# Antibody Recognition of a Charged Helix–Strand Surface on a Bacterial Lipoprotein

## The site and the starting interface

The target is a periplasmic or secreted bacterial lipoprotein, possibly a single domain of it. The surface in question is difficult because it mixes chemistries at close range: lysines and arginines dominate, a glutamate sits among them, and small greasy patches lie between the charges. A binder has to answer the positive charge with acids, cover the apolar patches, and avoid stranding polar groups. The binder here is an antibody Fv, with heavy chain HC and light chain LC.

Target sequence: MERLRSANGKEVLRKLKKAGFEIVRIKGSAHYLRHPQTKRFTSVHIHGNKDIPVSLLHKIIVHQAGLKIKDFNEL

Starting binder sequence: VH: QVQLQQSGPELVRPGVSVKISCKGSGYSTNFYQMHWVKQSHAKSLEWIGVFFLFDGVSNYNQKFKGRATMTVDKSSSTAYMELARLTSEDSAIYYCARKDSDDDDDVDRLYWGQGTSVTVSS VL: DIVLTQSPASLAVSLGQRATISCRASESLLERGVNFLNWFQQKPGQPPKLLISAASNLESGVPARFIGSGSGTDFSLNIHPVEEDDTAMYFCQQTDKIKRTFGGGTKLEIK

Here is the predicted structure of the unmutated complex.
């Protein structure tokens, strides 16, 4: 029973890239990423240092990116 | 600045193995993909495989699976690709290419080694 | 495997003119509005250099006279104006599948 640690958009982007996701498009603040192995897509908006709401973070990391909460927290 | 230094040229006989090294210097990271690419006779490029350092997962081009083995020594920042049971068709230049997913900048950087020439002659 | 067919195999272009290189994929490289097609330049004795990613994204430090276009299965690299430094082999590469494949290459010469 591990919960997602809070993170801002830059921090999420960094962790997704460390997990093997590649930036495939940037439009405004939106950064779109795909993992070359799993072919999963996710996106994150960069808005300074503001933390992403937990429900949105869960969607980005767990549902879209398919990462385990533990792995994301440890990145 | 990241630089990839590959081991020197190899002249070998058919049936043996070769192990090519690719040593990274400069920026240190444990979060990259290491690709290996074969270029036969200054023309066609063939992808051999990729190693994801983050989770240790590798994917091989089926043509090379069972003959090629990719490994990484984290302590020396050196990647290796070993190719077994060489034939004349394996005479080529072999490249390592590292795709870093470093830090919070918006750039996925790609670095290439200088290439390692392998000549298989009887 | 996704097969990439480049044309022409070679071309000679006068200094200052336009060079056009075509790359056709055996299946669509378009996913969610992104084309997973790269262009590489390779000068003699050097490793490949990435010029363009995602069909049209110019890589940092690459001159704006390199223009990638196309979508789905049909892609092109245009070089205008062509300069002497552009003498090289050019390859397209698909990254839609984990198994990367390359086009057969196009040799560009300045006449």
């Amino acid at each position: 029973m591990e919960r997602l640690r809070s993170a801002n958009g830059k921090e999420v982007l960094r962790k997704l890239k460390k997990a093997g996701f590649e930036i495939v498009r940037i439009k405004g603040s939106a950064h779109y990423l795909r993992h070359p192995q799993t072919k999963r897509f996710t996106s994150v908006h960069i808005h300074g240092n503001k933390d992403i709401p937990v429900s949105l973070l869960h969607k980005i990391i767990v549902h879209q990116a398919g990462l385990k909460i533990k792995d994301f927290n440890e990145l | 600045q990241v630089q990839l230094q590959q081991s020197g040229p190899e002249l070998v006989r058919p049936g043996v193995s070769v192990k090519i090294s690719c040593k990274g210097s400069g920026y240190s990271t444990n979060f990259y993909q290491m690709h290996w690419v074969k270029q036969s006779h200054a023309k066609s490029l063939e992808w051999i495989g990729v190693f994801f350092l983050f989770d240790g997962v590798s994917n091989y081009n089926q043509k090379f699976k069972g003959r090629a083995t990719m490994t990484v020594d984290k302590s020396s920042s050196t990647a290796y690709m070993e190719l077994a049971r060489l034939t004349s068709e394996d005479s080529a230049i072999y490249y390592c290419a590292r795709k870093d997913s470093d830090d919070d900048d918006d750039v996925d950087r790609l670095y290439w080694g200088q290439g390692t020439s392998v000549t298989v002659s009887s | 495997d996704i097969v990439l067919t480049q044309s022409p195999a070679s071309l000679a272009v006068s200094l200052g003119q336009r060079a056009t290189i075509s790359c056709r994929a055996s299946e669509s490289l378009l996913e969610r509005g992104v084309n997973f097609l790269n262009w590489f330049q390779q000068k003699p004795g050097q490793p490949p250099k990435l010029l363009i990613s995602a069909a049209s994204n110019l890589e940092s430090g690459v001159p704006a006279r390199f223009i990638g276009s196309g979508s789905g299965t049909d892609f092109s690299l245009n070089i205008h104006p062509v300069e002497e430094d552009d003498t090289a082999m050019y390859f397209c590469q698909q990254t839609d599948k984990i198994k990367r494949t390359f086009g057969g290459g196009t040799k560009l010469e300045i006449k």

Numbering runs sequentially along each chain as shown. Binder residues carry the label HC or LC; residues without a label belong to the target.

In the starting model, HC lies over Lys17, Lys18 and Glu22, with CDR-H2 reaching toward Pro36, Gln37 and Leu75. LC covers Val24, Arg34, Lys39 and Phe41. Every structure and every effect on binding reported here is a computational call, drawn from how a structure prediction model scored the interface, and none is a measurement. Each candidate is compared with the reference, the best design so far, and replaces it only if predicted to be better.

## CDR-H3, CDR-H1 and the light-chain pocket

The first candidate combines HC D106N in CDR-H3 with LC V34P in CDR-L1. HC Asp106 hydrogen-bonds to His31 and rests against Ile26, while LC Val34 covers Val24. Relative to the reference, the pair is predicted to disfavor complex formation strongly, and the starting design stays. The model offers no dependable placement for either new residue. Asparagine lacks the negative charge of aspartate, which may matter beside His31, but the effect of the proline cannot be separated.

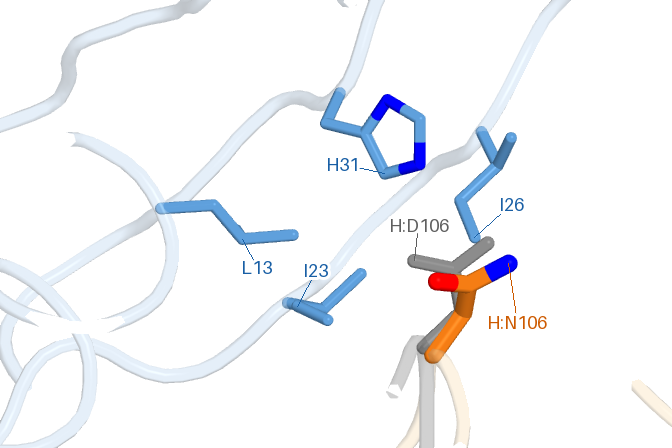
Close-up of HC D106N laid onto the earlier design's pose, with the old side chain in gray, the new one in orange and the target's Leu13, Ile23, Ile26 and His31 in blue. In every panel, a dashed line is a polar contact in that particular model; the discussion ignores those that don't recur across predictions.

The next candidate carries HC F31Q in CDR-H1 and HC F52H in CDR-H2. HC Phe31 lies against Lys18, and HC Phe52 covers Pro36 and Gln37. The computed affinity flag is down by a large margin, so the reference is unchanged. The new contacts cannot be read with confidence. Both substitutions exchange an apolar ring for a more polar side chain, a plausible cost at surfaces that the phenylalanines cover.

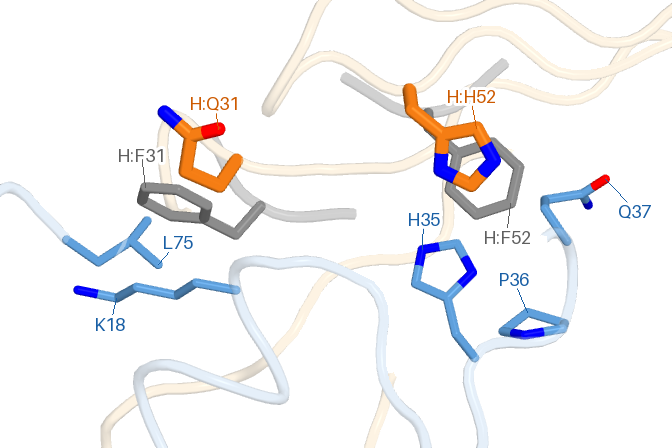
Close-up of HC F52H and HC F31Q near Lys18, His35, Pro36, Gln37 and Leu75 of the target.

LC F36V is a single substitution in CDR-L1. LC Phe36 touches Val24, Arg34 and Phe41 at once. Predicted binding under F36V is severely impaired, and the reference holds. No reliable pose emerges for the valine. Its smaller, non-aromatic side chain probably cannot cover all three neighbors.

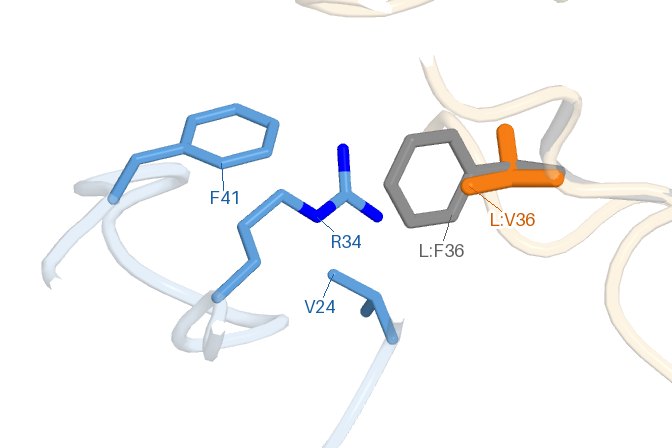
Close-up of LC F36V laid onto the earlier design's pose, with Val24, Arg34 and Phe41 of the target.

## The acidic CDR-H3 and the light-chain rim

Another candidate pairs HC D106Y with LC D96T in CDR-L3. HC Asp106 has its hydrogen bond to His31 and its contact with Ile26; LC Asp96 forms salt bridges with Arg34 and Lys39, and its backbone also hydrogen-bonds to Arg34. The predicted binding outlook is strongly negative, and the reference is retained. The modelled position of the new residues is too uncertain to interpret. Both substitutions remove a negative charge from a basic surface, which likely weakens the electrostatic match, though their shares remain unknown.

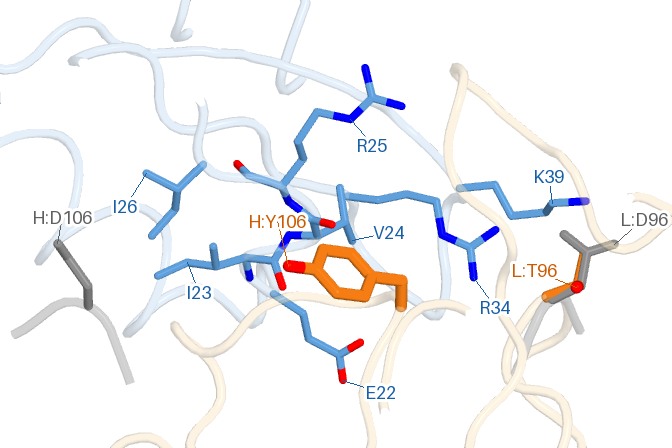
Close-up of HC D106Y and LC D96T laid onto the earlier design's pose, with Glu22, Ile23, Val24, Arg25, Ile26, Arg34 and Lys39 of the target.

HC S101D and HC D103E come together in CDR-H3. HC Ser101 sits against Lys17, and HC Asp103 makes only marginal contact with Arg14 and Lys17. Due to this pair, the modelled interaction is severely undermined, leaving the reference in place. No trustworthy new contacts are available. An added acid might be expected to suit nearby lysines, so the contacts do not explain this result.

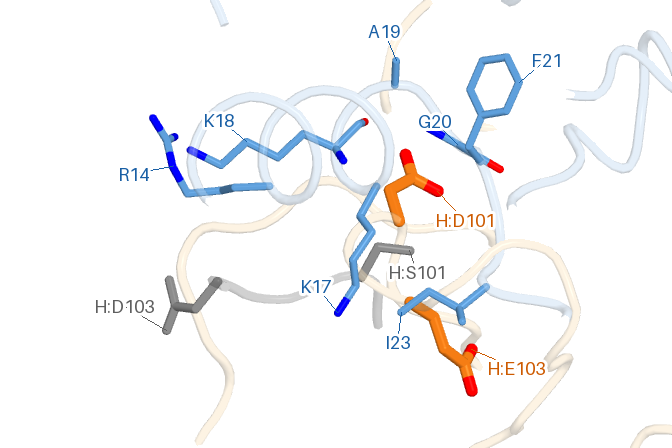
Close-up of HC S101D and HC D103E laid onto the earlier design's pose, with Arg14, Lys17, Lys18, Ala19, Gly20, Phe21 and Ile23 of the target.

HC D106W is tested with LC T95Q in CDR-L3. HC Asp106 is again the residue that meets His31 and Ile26, and LC Thr95 hydrogen-bonds to Arg34 through its backbone. Computationally, the binder carrying both substitutions binds far less favorably than the reference, which stays. The prediction does not settle on a clear arrangement. Tryptophan is bulky and uncharged, so it probably cannot stand in for the acid; any contribution from the glutamine is unresolved.

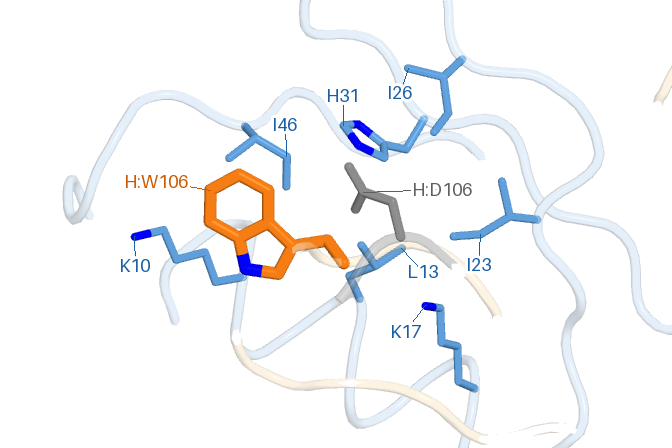
Close-up of HC D106W near Lys10, Leu13, Lys17, Ile23, Ile26, His31 and Ile46 of the target.

LC E31D in CDR-L1 is combined with LC R100I in CDR-L3. LC Glu31 forms salt bridges with Arg34 and Lys39 and lies against Phe41; LC Arg100 only grazes Glu22 and Pro36. Relative to the reference, this pair is predicted to disfavor complex formation strongly and is not carried forward. Its new contacts remain undefined. Aspartate keeps the charge but is shorter, so it may reach its basic partners less well, while isoleucine gives up a positive charge near Glu22.

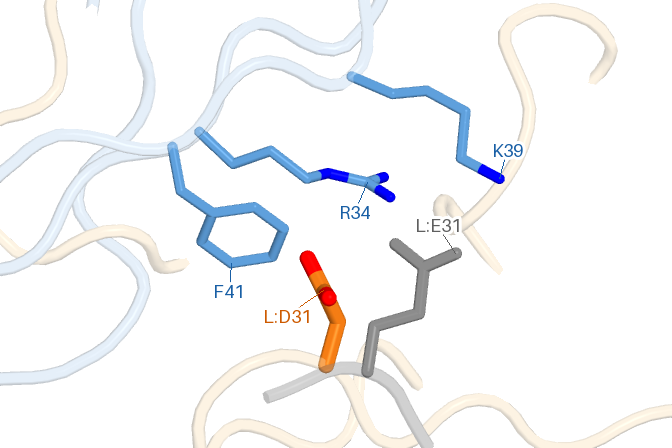
Close-up of LC E31D laid onto the earlier design's pose, with Arg34, Lys39 and Phe41 of the target.

## CDR-H2, CDR-H1 and the loops around them

HC V57T changes one CDR-H2 residue that has slight contact with Gln37. The computed affinity flag is flat, and the reference remains as it was. HC Thr57 now hydrogen-bonds to Gln37, and the backbone of LC Asp96 gains a hydrogen bond to Lys39. The added polar contact at this edge seems to contribute little overall.

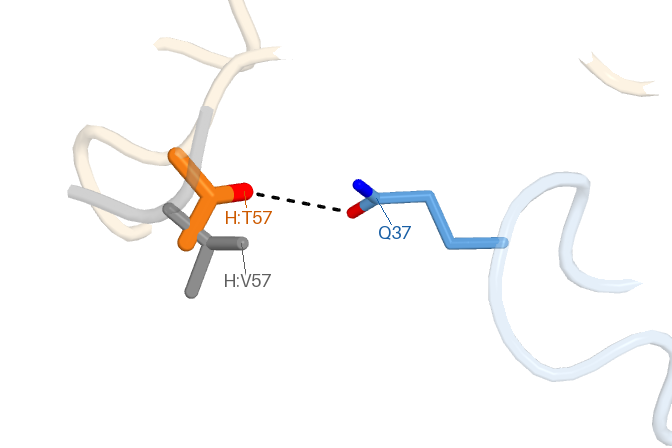
Close-up of HC V57T beside the target's Gln37.

HC Y32S alters CDR-H1 at a tyrosine with no steady contact to the target. Predicted binding is greatly improved, and this candidate becomes the reference. HC Ser32 now rests on Lys18, HC Gln33 hydrogen-bonds to the backbone of Gly20, HC Phe54 reaches Asp71, and HC Ser101 touches Lys18. In exchange, HC Phe31 leaves Lys18, HC Asp106 leaves Ile26, and HC Asp108 loses its salt bridge with Lys17. A smaller side chain probably lets the neighboring loops settle closer.

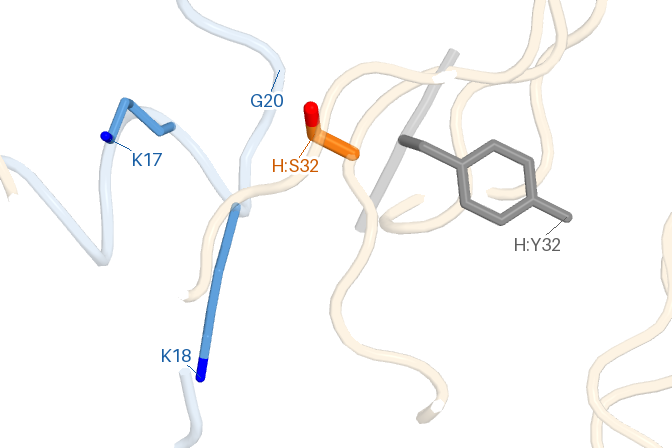
Close-up of HC Y32S near Lys17, Lys18 and Gly20 of the target.

Built on that reference, the next candidate carries LC R32N and LC F36Y, both in CDR-L1. LC Arg32 lies along Phe41, and LC Phe36 spans Val24, Arg34 and Phe41. The predicted binding outlook is strongly negative, so the reference is kept. Neither new side chain is placed convincingly. Tyrosine retains the ring but adds a polar hydroxyl, which may fit poorly in this largely apolar contact; the asparagine could equally be responsible.

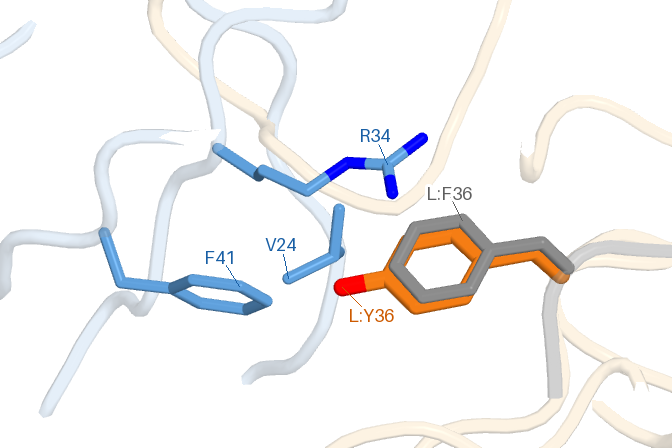
Close-up of LC F36Y laid onto the earlier design's pose, with Val24, Arg34 and Phe41 of the target.

HC D103G and HC D108N both fall in CDR-H3. HC Asp103 has no steady contact here, while HC Asp108 touches Ile23 and hydrogen-bonds to its backbone. Due to the pair, the modelled interaction is clearly reinforced, and the candidate becomes the reference. The backbone of HC Gly103 now hydrogen-bonds to Lys17, HC Asn108 keeps both contacts with Ile23, and HC Asp106 regains Ile26, although LC Lys97 comes near the like-charged Lys39. Fewer acids crowded into one loop may help, but the two substitutions are not separated.

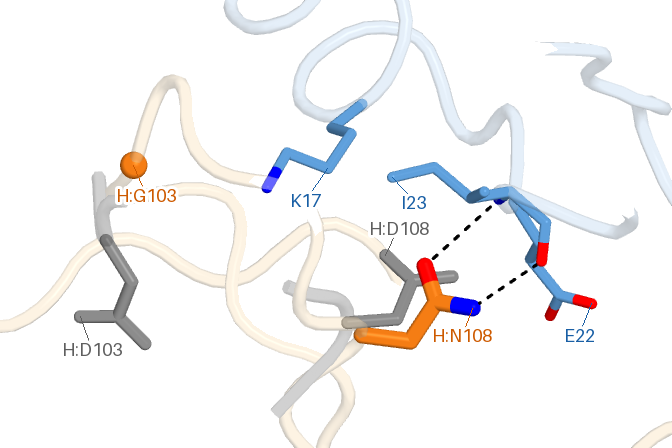
Close-up of HC D108N and HC D103G near Lys17, Glu22 and Ile23 of the target.

## The light-chain contact with Val24, Arg34 and Phe41

LC R32F in CDR-L1 is joined by LC K99P in CDR-L3. LC Arg32 covers Phe41; LC Lys99 has no steady contact. Computationally, this binder binds far less favorably than the reference, which is retained. LC Phe32 still covers Phe41 and HC Asn59 now lies on Gln37, but LC Glu31 loses both its salt bridge with Arg34 and its contact with Phe41. LC Lys97 also moves away from Lys39. The missing salt bridge is a likely cause, whichever substitution disturbs it.

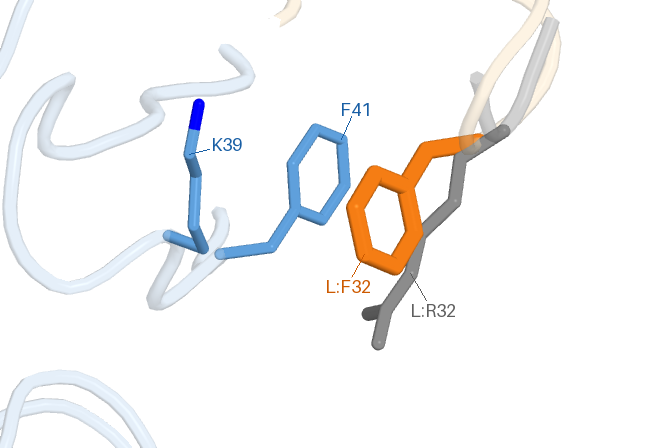
Close-up of LC R32F near Lys39 and Phe41 of the target.

LC F36I again tests the phenylalanine that meets Val24, Arg34 and Phe41, this time alone. Relative to the reference, it is predicted to disfavor complex formation plainly, and it is set aside. LC Ile36 keeps only Arg34. LC Asn57 gains a hydrogen bond to the backbone of Val24, LC Ile98 reaches Gln37, and the LC Lys97–Lys39 proximity disappears. These changes apparently do not make up for the lost aromatic coverage.

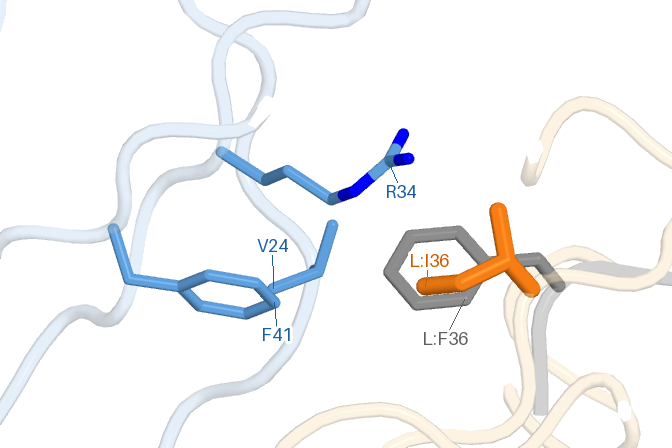
Close-up of LC F36I near Val24, Arg34 and Phe41 of the target.

## The heavy-chain face

HC D55F in CDR-H2 is paired with HC K99Y in CDR-H3. HC Asp55 has no steady contact, whereas HC Lys99 lies against Glu22 and forms a salt bridge with it. The computed affinity flag is clearly up, and the pair enters the reference. HC Phe55 covers Ala19, Leu67 and Asp71, while HC Tyr99 still touches Glu22 without the salt bridge. HC Phe54 shifts from Ala19 and Leu67 to Glu74, LC Ile98 gains Gln37, and LC Lys97 moves away from Lys39. The new apolar coverage by HC Phe55 is a reasonable explanation, though the pair is not dissected.

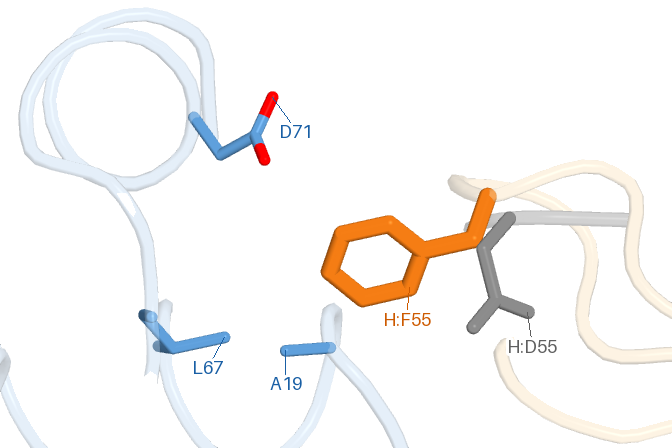
Close-up of HC D55F near Ala19, Leu67 and Asp71 of the target.

HC S101F and HC D105K are both in CDR-H3. HC Ser101 touches Lys18, and the backbone of HC Asp105 hydrogen-bonds to Lys17. Predicted binding is preserved, so the reference does not change. HC Phe101 spreads over Lys17 and Lys18, the backbone bond at HC 105 survives, and the backbone of HC Asp102 adds another to Lys17; HC Tyr99 leaves Glu22. A contact made by the backbone can outlast a change of side chain, which may explain the tolerance at HC 105.

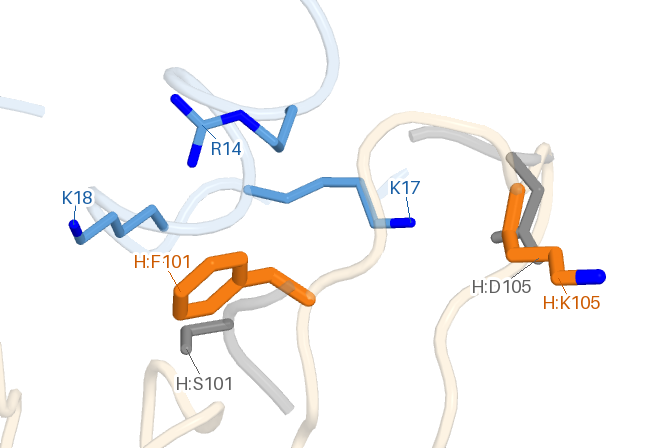
Close-up of HC D105K and HC S101F near Arg14, Lys17 and Lys18 of the target.

HC S32R in CDR-H1 accompanies HC G103A in CDR-H3. HC Ser32 hydrogen-bonds to the backbone of Lys17 and rests on Lys18; HC Gly103 barely meets Lys17. The predicted binding outlook is negative, and the reference stands. HC Arg32 lies on both lysines with its charge close to that of Lys17, HC Ala103 grazes Arg14, and HC Asn59 loses its hydrogen bond to Gln37. Repulsion between like charges is a probable contributor, with the alanine's part unknown.

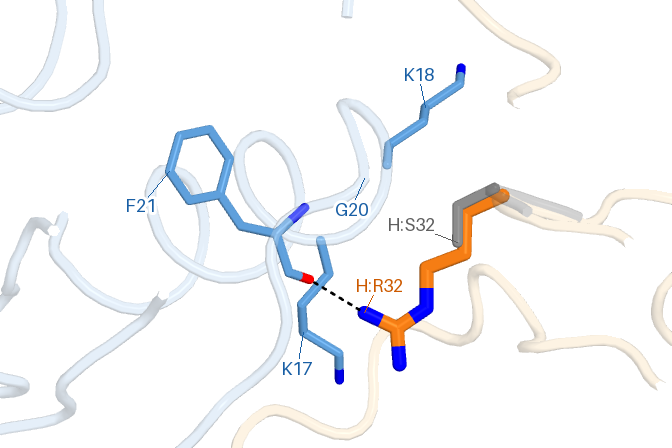
Close-up of HC S32R near Lys17, Lys18, Gly20 and Phe21 of the target.

HC S32L is combined with LC E31Y in CDR-L1. HC Ser32 has the contacts just described, and LC Glu31 pairs with Arg34 and lies on Phe41. Due to these substitutions, the modelled interaction is severely undermined, and the reference remains. HC Leu32 covers Lys17 and Lys18; LC Tyr31 touches Arg34 and Phe41 and hydrogen-bonds to the backbone of Lys39. HC Phe54 moves onto Lys18 but leaves Asp71, while HC Gln33 loses the Gly20 backbone and HC Phe52 loses Gln37. Leucine cannot replace serine's hydrogen bond, nor tyrosine glutamate's charge, and either loss could matter.

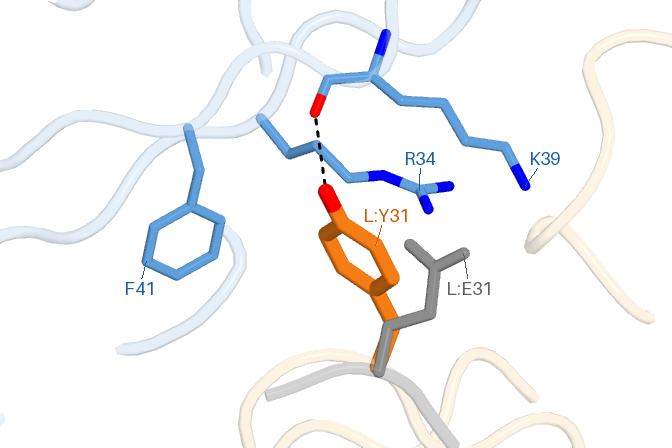
Close-up of LC E31Y near Arg34, Lys39 and Phe41 of the target.

HC Y99L changes the CDR-H3 residue resting on Glu22. Computationally, this binder binds comparably to the reference, which is kept. HC Leu99 maintains the contact with Glu22, so an aromatic ring does not seem essential there.

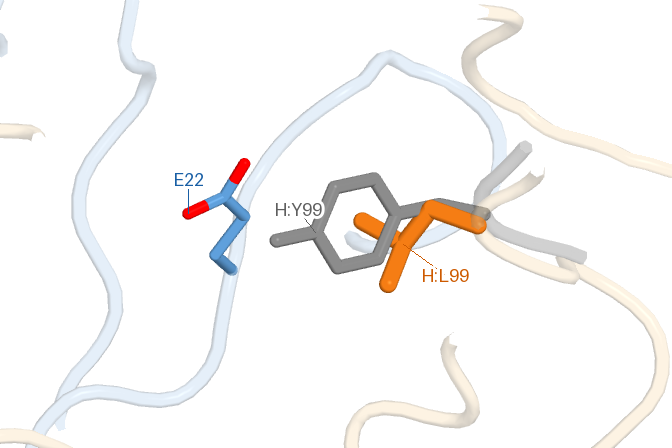
Close-up of HC Y99L beside the target's Glu22.

The best design overall is therefore the reference carrying HC Y32S, D55F, K99Y, D103G and D108N, with LC unchanged. It is predicted to bind far better than the starting design, with a confidently modelled interface.

Final binder sequence: VH: QVQLQQSGPELVRPGVSVKISCKGSGYSTNFSQMHWVKQSHAKSLEWIGVFFLFFGVSNYNQKFKGRATMTVDKSSSTAYMELARLTSEDSAIYYCARYDSDGDDDVNRLYWGQGTSVTVSS VL: DIVLTQSPASLAVSLGQRATISCRASESLLERGVNFLNWFQQKPGQPPKLLISAASNLESGVPARFIGSGSGTDFSLNIHPVEEDDTAMYFCQQTDKIKRTFGGGTKLEIK

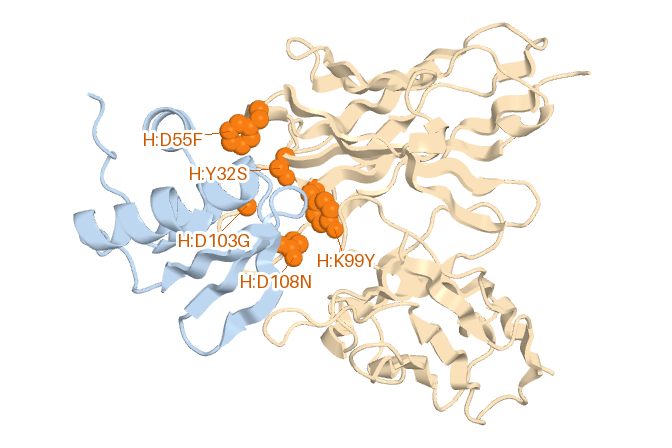
The whole final complex, with the target in pale blue, the binder in pale orange and the side chains that differ from the start as orange spheres.

## What this target wants from a binder

The predictions favor an aromatic anchor at LC 36. Phenylalanine covers Val24, Arg34 and Phe41, and valine and isoleucine, each tested alone, both fall short. Tyrosine also fares badly, but only alongside LC R32N.

They also favor acids facing the basic residues. LC Glu31 and LC Asp96 pair with Arg34, and LC Asp96 also with Lys39, while HC Asp106 meets His31. Every candidate that alters one of these acids is predicted to be far worse, yet each carries a second substitution, so the case is strong but not isolated. More acid is not automatically better: the gain with HC D103G and D108N comes as two acids leave CDR-H3.

At HC 32, a small side chain is favored. Serine brings a large predicted gain by itself, whereas arginine and leucine appear only in weaker pairs. Across CDR-H2, the final model uses HC Phe52, Phe54 and Phe55 to cover the surface from Pro36 and Gln37 to Ala19, Leu67 and Asp71; apolar rings look suitable there, though no phenylalanine is tested alone.

Other positions appear more forgiving. HC 57 accepts valine or threonine, HC 99 accepts tyrosine or leucine against Glu22, and HC 105 can hold Lys17 through its backbone. The predictions advise against shrinking the LC 36 anchor, stripping acids from the Arg34–Lys39 edge, or placing bulk or positive charge at HC 32 beside Lys17 and Lys18.